User: Which surface of the target does this binder cover? The target is a Nudix hydrolase domain-containing protein from Bacillales, and the design is a 64-residue minibinder.

Target: MSDYIKEMRRLIGTQPLMVAGATVLCINERKELLLQYRSDADIWGLPGGVMEYGESLEETAGRELHEETGLLAGELQFIRILSGPEECHTYPNGDQIYGITAVYLARTTTGTLKITRESRELRYFPLDDLPSPLVPKARRIVNELSPEWM

Starting binder: MDELIVRKDGFKGYEDEENDFVLKYKDKSLKYKTNVKNASEPIVIDLFIEMREKLKKLIEKEEQ

Folding the sequences together gives this model.
């Protein structure tokens, strides 16, 4: 949970909070996508997270990629923004989030994959043979990729 | 077709054809009417945890 969200919840309670974040598509030369397998449940997902105060969205993308995977992106290419009614959710505790996600592509990376406390596995998967269970947002992003990215 | 999106400890969570969340354990199930079509990992995990507790309670009541 980002420090920004914690602070805002103390101030506004369960009222709707617009939350900006970034996710990163690391696709290698073999057209394989980097995914992370969570430690707290069997679920595959994309590297990414919530924008911290003072960051650009590119900085969020690079920071989350490094923190979650150990990789440093060479260049981040902006793909699209995810926003709208399908990005609005009510948590079981009543908190309301209106999500805004910037999607970036990292064609090159340096560094070595590092397992974190939040992930028990990091792996590349063919874009046409993604694993299960897969988080819905990741499946949507991949299904909406232009053929030129695949 | 229902899509498996999360599992743990014998519980399996699915996105159904209406984009609602369905939790299954053996021959028992529980549906939560919410749109998970574009849900991120935190949302799926929070739903899974709460629904699992509800389903456990239902199973316990039927065994009494």
């Amino acid at each position: 949970m980002s420090d920004y969200i914690k602070e805002m919840r103390r101030l506004i309670g369960t009222q709707p909070l617009m939350v900006a974040g970034a996710t990163v598509l690391c696709i290698n030369e073999r057209k394989e996508l980097l995914l992370q397998y969570r430690s707290d449940a069997d679920i595959w997902g994309l590297p990414g997270g919530v924008m911290e105060y003072g960051e650009s969205l590119e900085e969020t993308a690079g920071r989350e990629l490094h923190e979650e995977t150990g990789l440093l992106a060479g260049e981040l290419q902006f793909i699209r923004i995810l926003s709208g009614p399908e990005e609005c959710h009510t948590y079981p505790n009543g908190d309301q989030i209106y999500g805004i996600t910037a999607v970036y592509l990292a064609r090159t990376t340096t560094g070595t994959l590092k397992i974190t406390r939040e992930s028990r596995e990091l792996r590349y998967f063919p874009l046409d043979d993604l694993p299960s269970p897969l988080v819905p947002k990741a499946r949507r992003i991949v299904n909406e990729l232009s053929p030129e990215w695949m | 077709m229902d899509e498996l999106i999360v599992r743990k400890d014998g519980f399996k969570g699915y996105e159904d054809e209406e984009n609602d969340f369905v939790l299954k354990y053996k021959d028992k199930s529980l549906k939560y009417k919410t749109n998970v079509k574009n849900a991120s990992e935190p949302i799926v995990i929070d739903l899974f945890i709460e629904m699992r507790e509800k389903l456990k309670k239902l199973i316990e009541k039927e065994e009494q």

Advisor: The binder's first strand lies against target Asp42, Ile43, Pro133 and Pro136. A loop meets target Glu86, Lys137 and Arg140, and the helix reaches from target Arg38 to His89, Tyr91 and Pro92. All structures and outcomes here are computed predictions, so real binding may differ.

User: Is this binder improved by A39K+I43E?

Advisor: It appears not; predicted binding worsens sharply. Binder Ala39 starts with a backbone hydrogen bond to target Lys137, and binder Ile43 rests against target His89 and Tyr91. The variant cannot be placed reliably. A charge may suit those rings poorly, but either swap could be responsible.

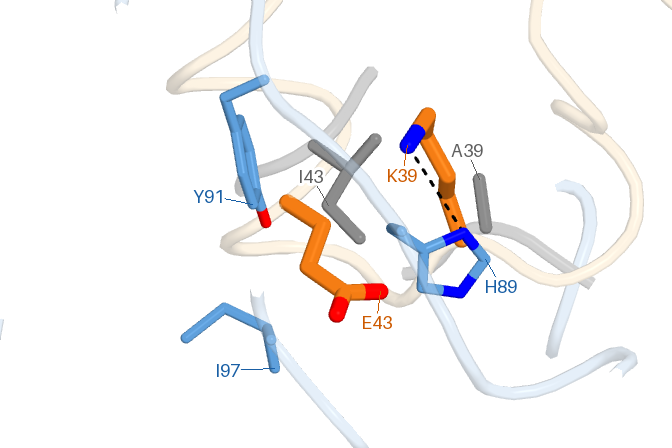
A39K+I43E, with old side chains in gray, new ones in orange, and target His89, Tyr91 and Ile97 in blue. The close-ups each come from a single predicted structure, whose polar contacts are dashed; the discussion ignores those that don't recur across predictions.

User: How does L4Y+E50D fare against the current lead, still the starting design?

Advisor: It is predicted to fare far worse. Binder Leu4 and Glu50 originally touch target Pro133 and Pro92, respectively. One side chain grows and the other shortens, but without a dependable bound structure the cause is unclear.

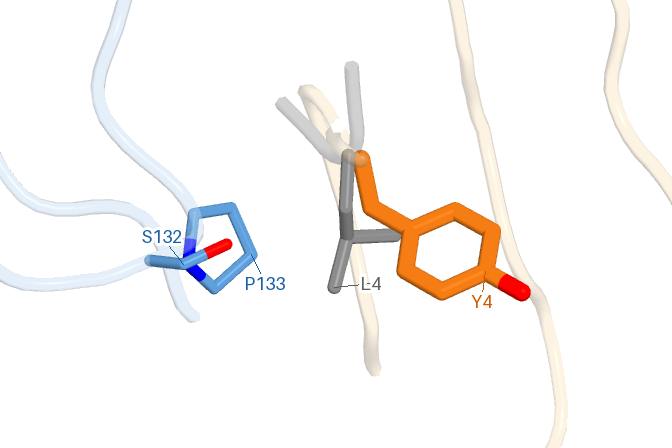
L4Y beside target Ser132 and Pro133.

User: What's the verdict on L4W+A39Q?

Advisor: Unfavourable, with much weaker predicted binding. Both swaps add bulk, where binder Leu4 meets target Pro133 and binder Ala39 bonds to target Lys137. Crowding is plausible, though the new contacts are uncertain.

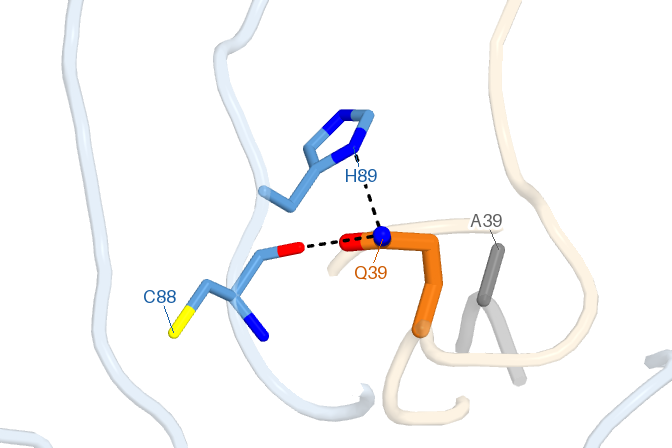
A39Q near target Cys88 and His89.

User: What outcome would you anticipate from N38S+A39E?

Advisor: A steep predicted decline, with no trustworthy placement. In the current lead, binder Asn38 touches target Glu86 and hydrogen-bonds to Arg140. Serine shortens that side chain, while glutamate at binder position 39 adds charge near an acidic target loop and may be repelled.

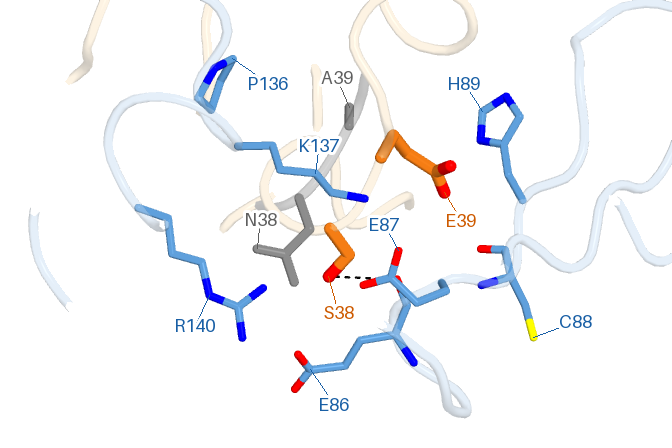
N38S+A39E among target Glu86, Glu87, Lys137 and Arg140.

User: Is the binder improved by V6M+E15L?

Advisor: It appears not; modelled binding is far weaker. Binder Val6 sits against target Ile43, while binder Glu15 only grazes target Pro136. The longer methionine might fit poorly, but no reliable complex emerges to show this.

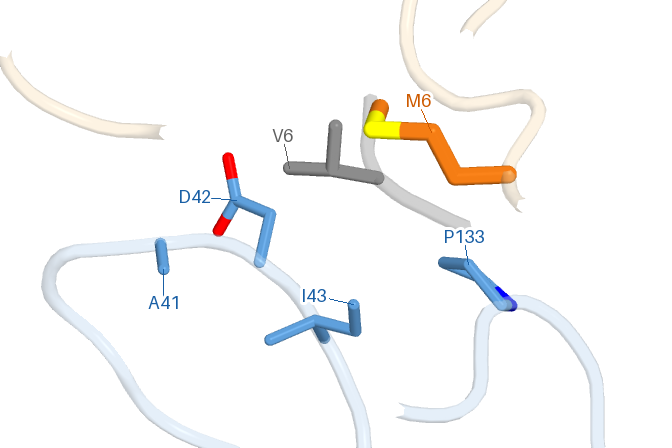
V6M beside target Ala41, Asp42, Ile43 and Pro133.

User: How does I5T+V6P+E15L compare with the current lead?

Advisor: It fares far worse in the prediction, finding no convincing position. Binder Ile5 and Val6 normally cover target Pro136 and Ile43, with binder Glu15 at the margin. Threonine is less hydrophobic and proline tends to disrupt strands, so either could undermine this patch.

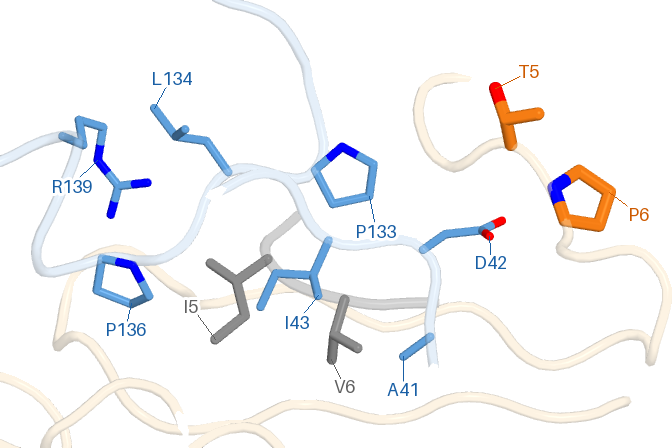
I5T+V6P overlaid on the earlier pose, near target Ile43 and Pro136.

User: What's the verdict on R7P+K8I+P42I?

Advisor: Strongly unfavourable for predicted binding. Binder Arg7 holds target Asp42 through a salt bridge and a backbone hydrogen bond, whereas binder Lys8 and Pro42 hardly reach the target. The variant's placement is unresolved, but proline at position 7 has neither the charge nor a backbone NH, which may matter.

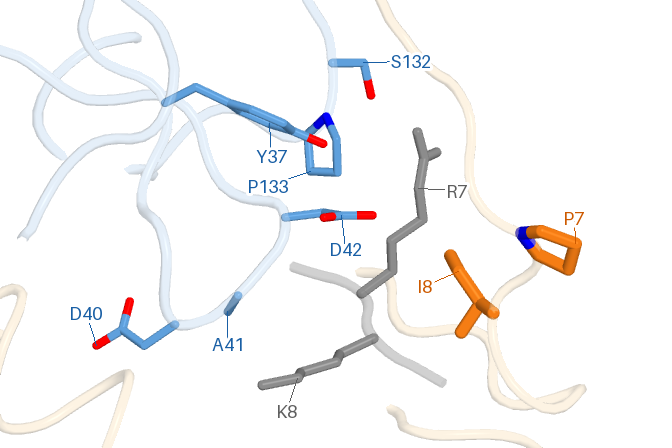
R7P+K8I overlaid on the earlier pose, beside target Asp40, Ala41 and Asp42.

User: What would you expect from K8Y+A39L+I43E?

Advisor: A large drop in predicted binding, with no clear bound arrangement. Binder Lys8 only skims target Asp40 and Ala41 beforehand. As in the first trial, binder Ala39 grows and binder Ile43 turns acidic, suggesting a shared problem without isolating it.

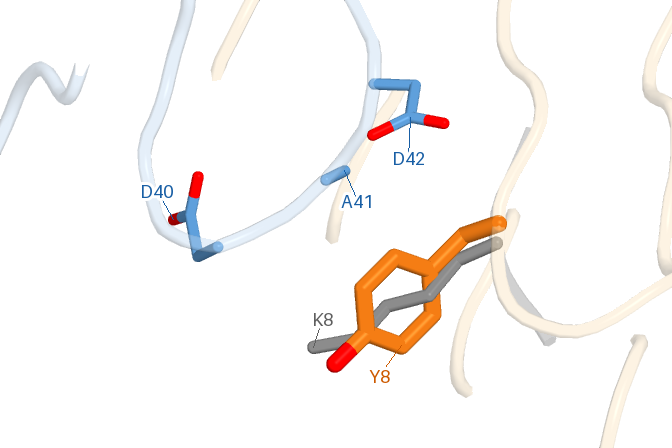
K8Y overlaid on the earlier pose, near target Asp40, Ala41 and Asp42.

User: Is the binder improved by Y32H+N38G?

Advisor: It appears so; predicted binding improves, and this becomes the current lead. Binder Tyr32 has no consistent contact, but histidine hydrogen-bonds to the backbone of target Thr90 and touches Pro92. Binder Gly38 trades asparagine's bond to target Arg140 for a backbone-to-backbone bond with Glu86, perhaps because glycine lets the loop bend more freely. Binder Ile45 also gains contact with target Ile43, and binder Glu50 bonds to target Asn93.

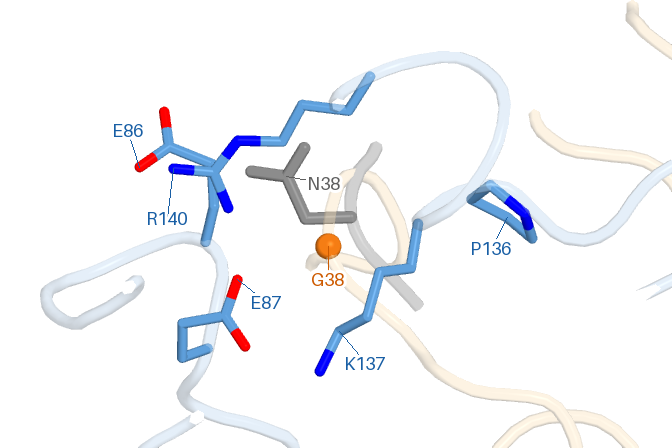
N38G near target Glu86, Lys137 and Arg140.

User: How does V36I+S40N+E41D fare against that design?

Advisor: It is predicted to fare better, and all three swaps carry forward. Binder Ile36 settles against target Pro136, which valine only brushes. Binder Glu41 touches target Gly45 and Val135, whereas the shorter aspartate meets target Ile43 and Val135 and forms a salt bridge with Arg38. These gains may outweigh binder Asn40's looser contact with target Lys137 and binder Lys8's lost contact with target Asp40.

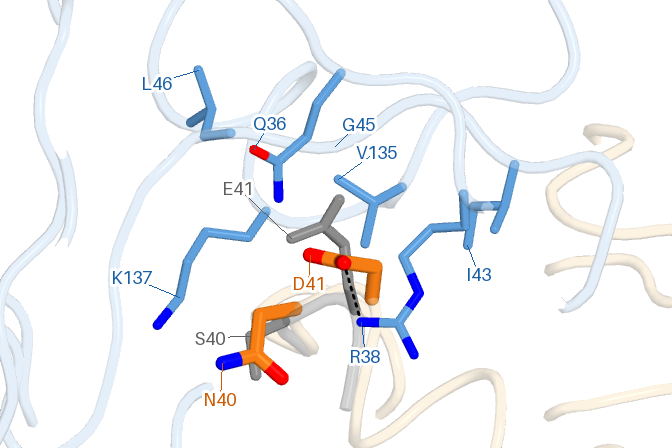
S40N+E41D with target Arg38, Ile43, Val135 and Lys137.

User: What's the verdict on I5Y+T34L?

Advisor: Unfavourable, with far weaker binding expected and no reliable fit. Tyrosine adds bulk where binder Ile5 meets target Pro136. Binder Thr34 hydrogen-bonds to the backbone of target Thr90, which a leucine side chain cannot do. Either change could explain it.

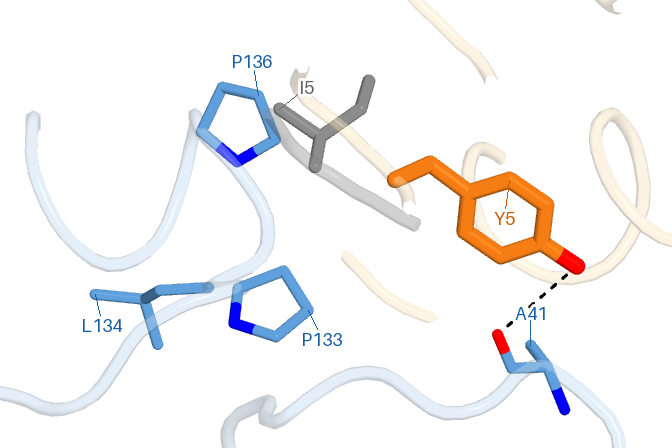
I5Y near target Pro133, Leu134 and Pro136.

User: What outcome would you anticipate from A39L+E50I?

Advisor: A predicted decline. Binder Leu39 keeps the backbone bond to target Lys137 and adds contact with His89 and Pro136, so a larger residue can fit here. Binder Ile50 touches target Tyr91, Pro92 and Asn93 but loses glutamate's hydrogen bonds to Asn93. That loss may be the cost, though the binder's loop also exchanges several hydrogen-bond partners.

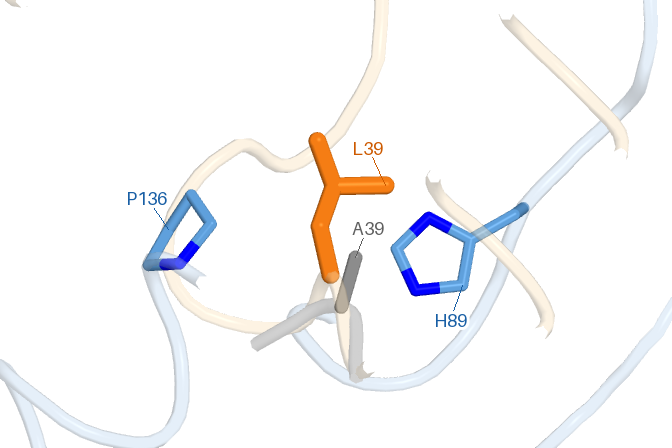
A39L beside target His89 and Pro136.

User: Is the binder improved by I36Y+K37H+I45E?

Advisor: It appears not; computed binding falls heavily, leaving the placement uncertain. In the current lead, binder Ile36 meets target Pro136, binder Lys37 meets target Glu86 and Arg140, and binder Ile45 meets target Arg38, Ala41 and Ile43. Replacing the two isoleucines with a bulky ring and a charge may spoil that packing.

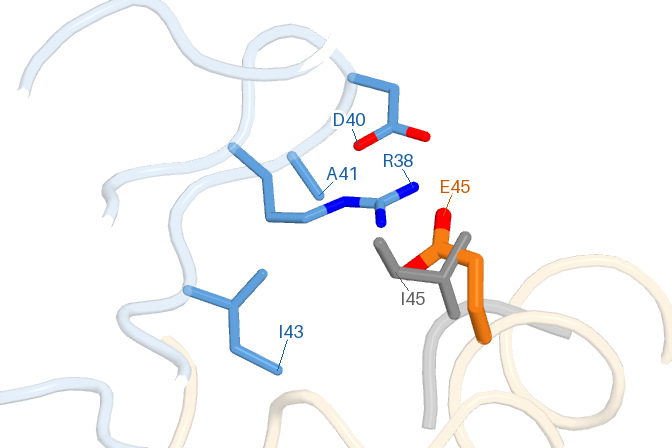
I45E overlaid on the earlier pose, near target Arg38, Asp40 and Ile43.

User: How does R7E+K8H fare against the current lead?

Advisor: It is predicted to fare worse. Binder Glu7 keeps the backbone bond to target Asp42, but the salt bridge gives way to neighbouring negative charges. That repulsion probably outweighs binder His8 settling onto target Ala41 and binder Leu47 onto target Pro92.

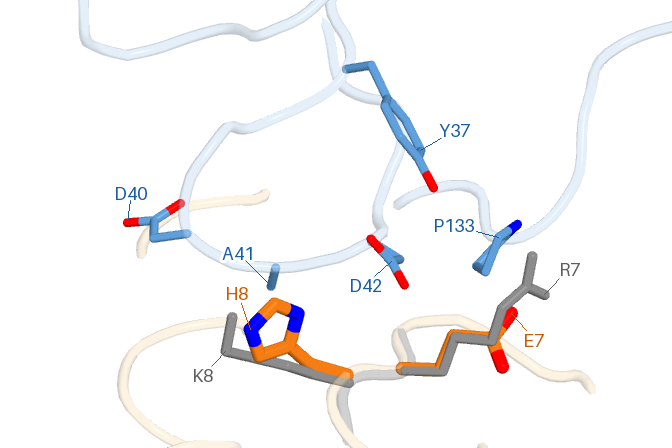
R7E+K8H beside target Ala41, Asp42 and Pro133.

User: What's the verdict on D41Q+I43R?

Advisor: Unfavourable, with weaker modelled binding. Binder Gln41 hydrogen-bonds to target Gln36 and the backbone of target Ile43, but gives up the salt bridge to Arg38. Binder Arg43 reaches beyond target His89 to Tyr91 and Ile97. The added contacts may not repay the lost charge pair.

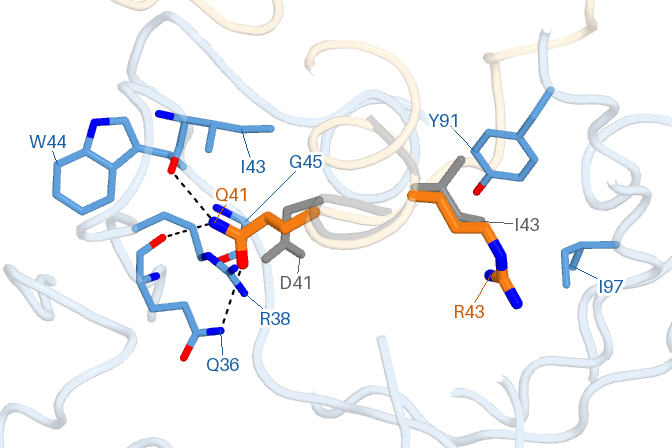
D41Q+I43R among target Gln36, Arg38, Tyr91 and Ile97.

User: What would you expect from E17K+E50Q?

Advisor: A predicted improvement, so both swaps stay. Binder Gln50 keeps the hydrogen bond to target Asn93's backbone, drops the one to its side chain and adds contact with Tyr91. A neutral amide may suit that ring better. Binder position 17 has no steady contact before or after, but its charge reversal could also contribute.

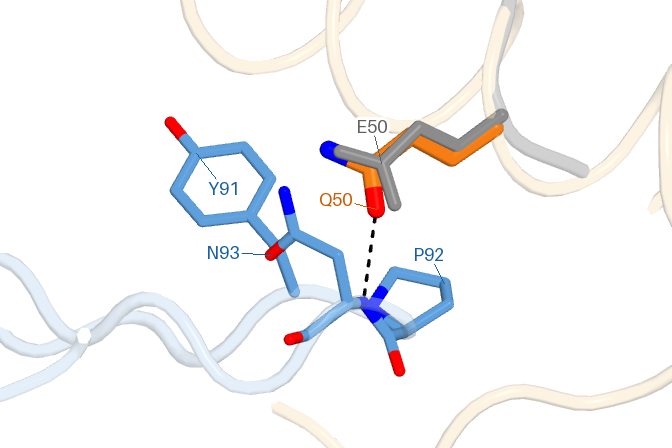
E50Q beside target Tyr91, Pro92 and Asn93.

User: Which design is best overall?

Advisor: The one carrying E17K+Y32H+V36I+N38G+S40N+E41D+E50Q, predicted to bind far better than the start, in a confidently modelled complex.

Final binder: MDELIVRKDGFKGYEDKENDFVLKYKDKSLKHKTNIKGANDPIVIDLFIQMREKLKKLIEKEEQ

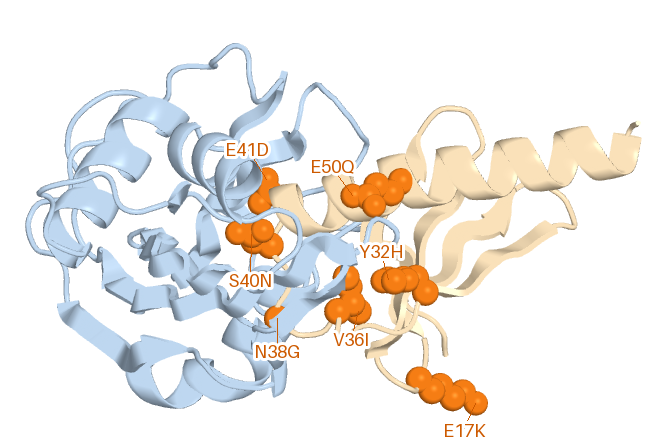
The final complex, with the target pale blue, the binder pale orange and the changed side chains as orange spheres.

User: What does this target want from a binder?

Advisor: The predictions favor two charge pairs: binder Arg7 with target Asp42, and binder Asp41 with target Arg38. Around them, they favor medium-sized aliphatic side chains at binder positions 4, 5, 6, 36, 44 and 45, covering target Ile43, Pro133 and Pro136, and isoleucine at binder position 43 against target His89.

Along target Thr90 to Asn93, they favor polar side chains that can bond to backbone, as binder His32, Thr34 and Gln50 do. In the binder's loop, small Gly38 and Ala39 supply backbone bonds to target Glu86 and Lys137.

The binder changes they disfavor include proline in the first strand, aromatic rings at 4, 5 or 36, charges at 43 or 45, larger residues at 39, and loss of either salt bridge. Every trial combines swaps, so each single-position preference remains an inference.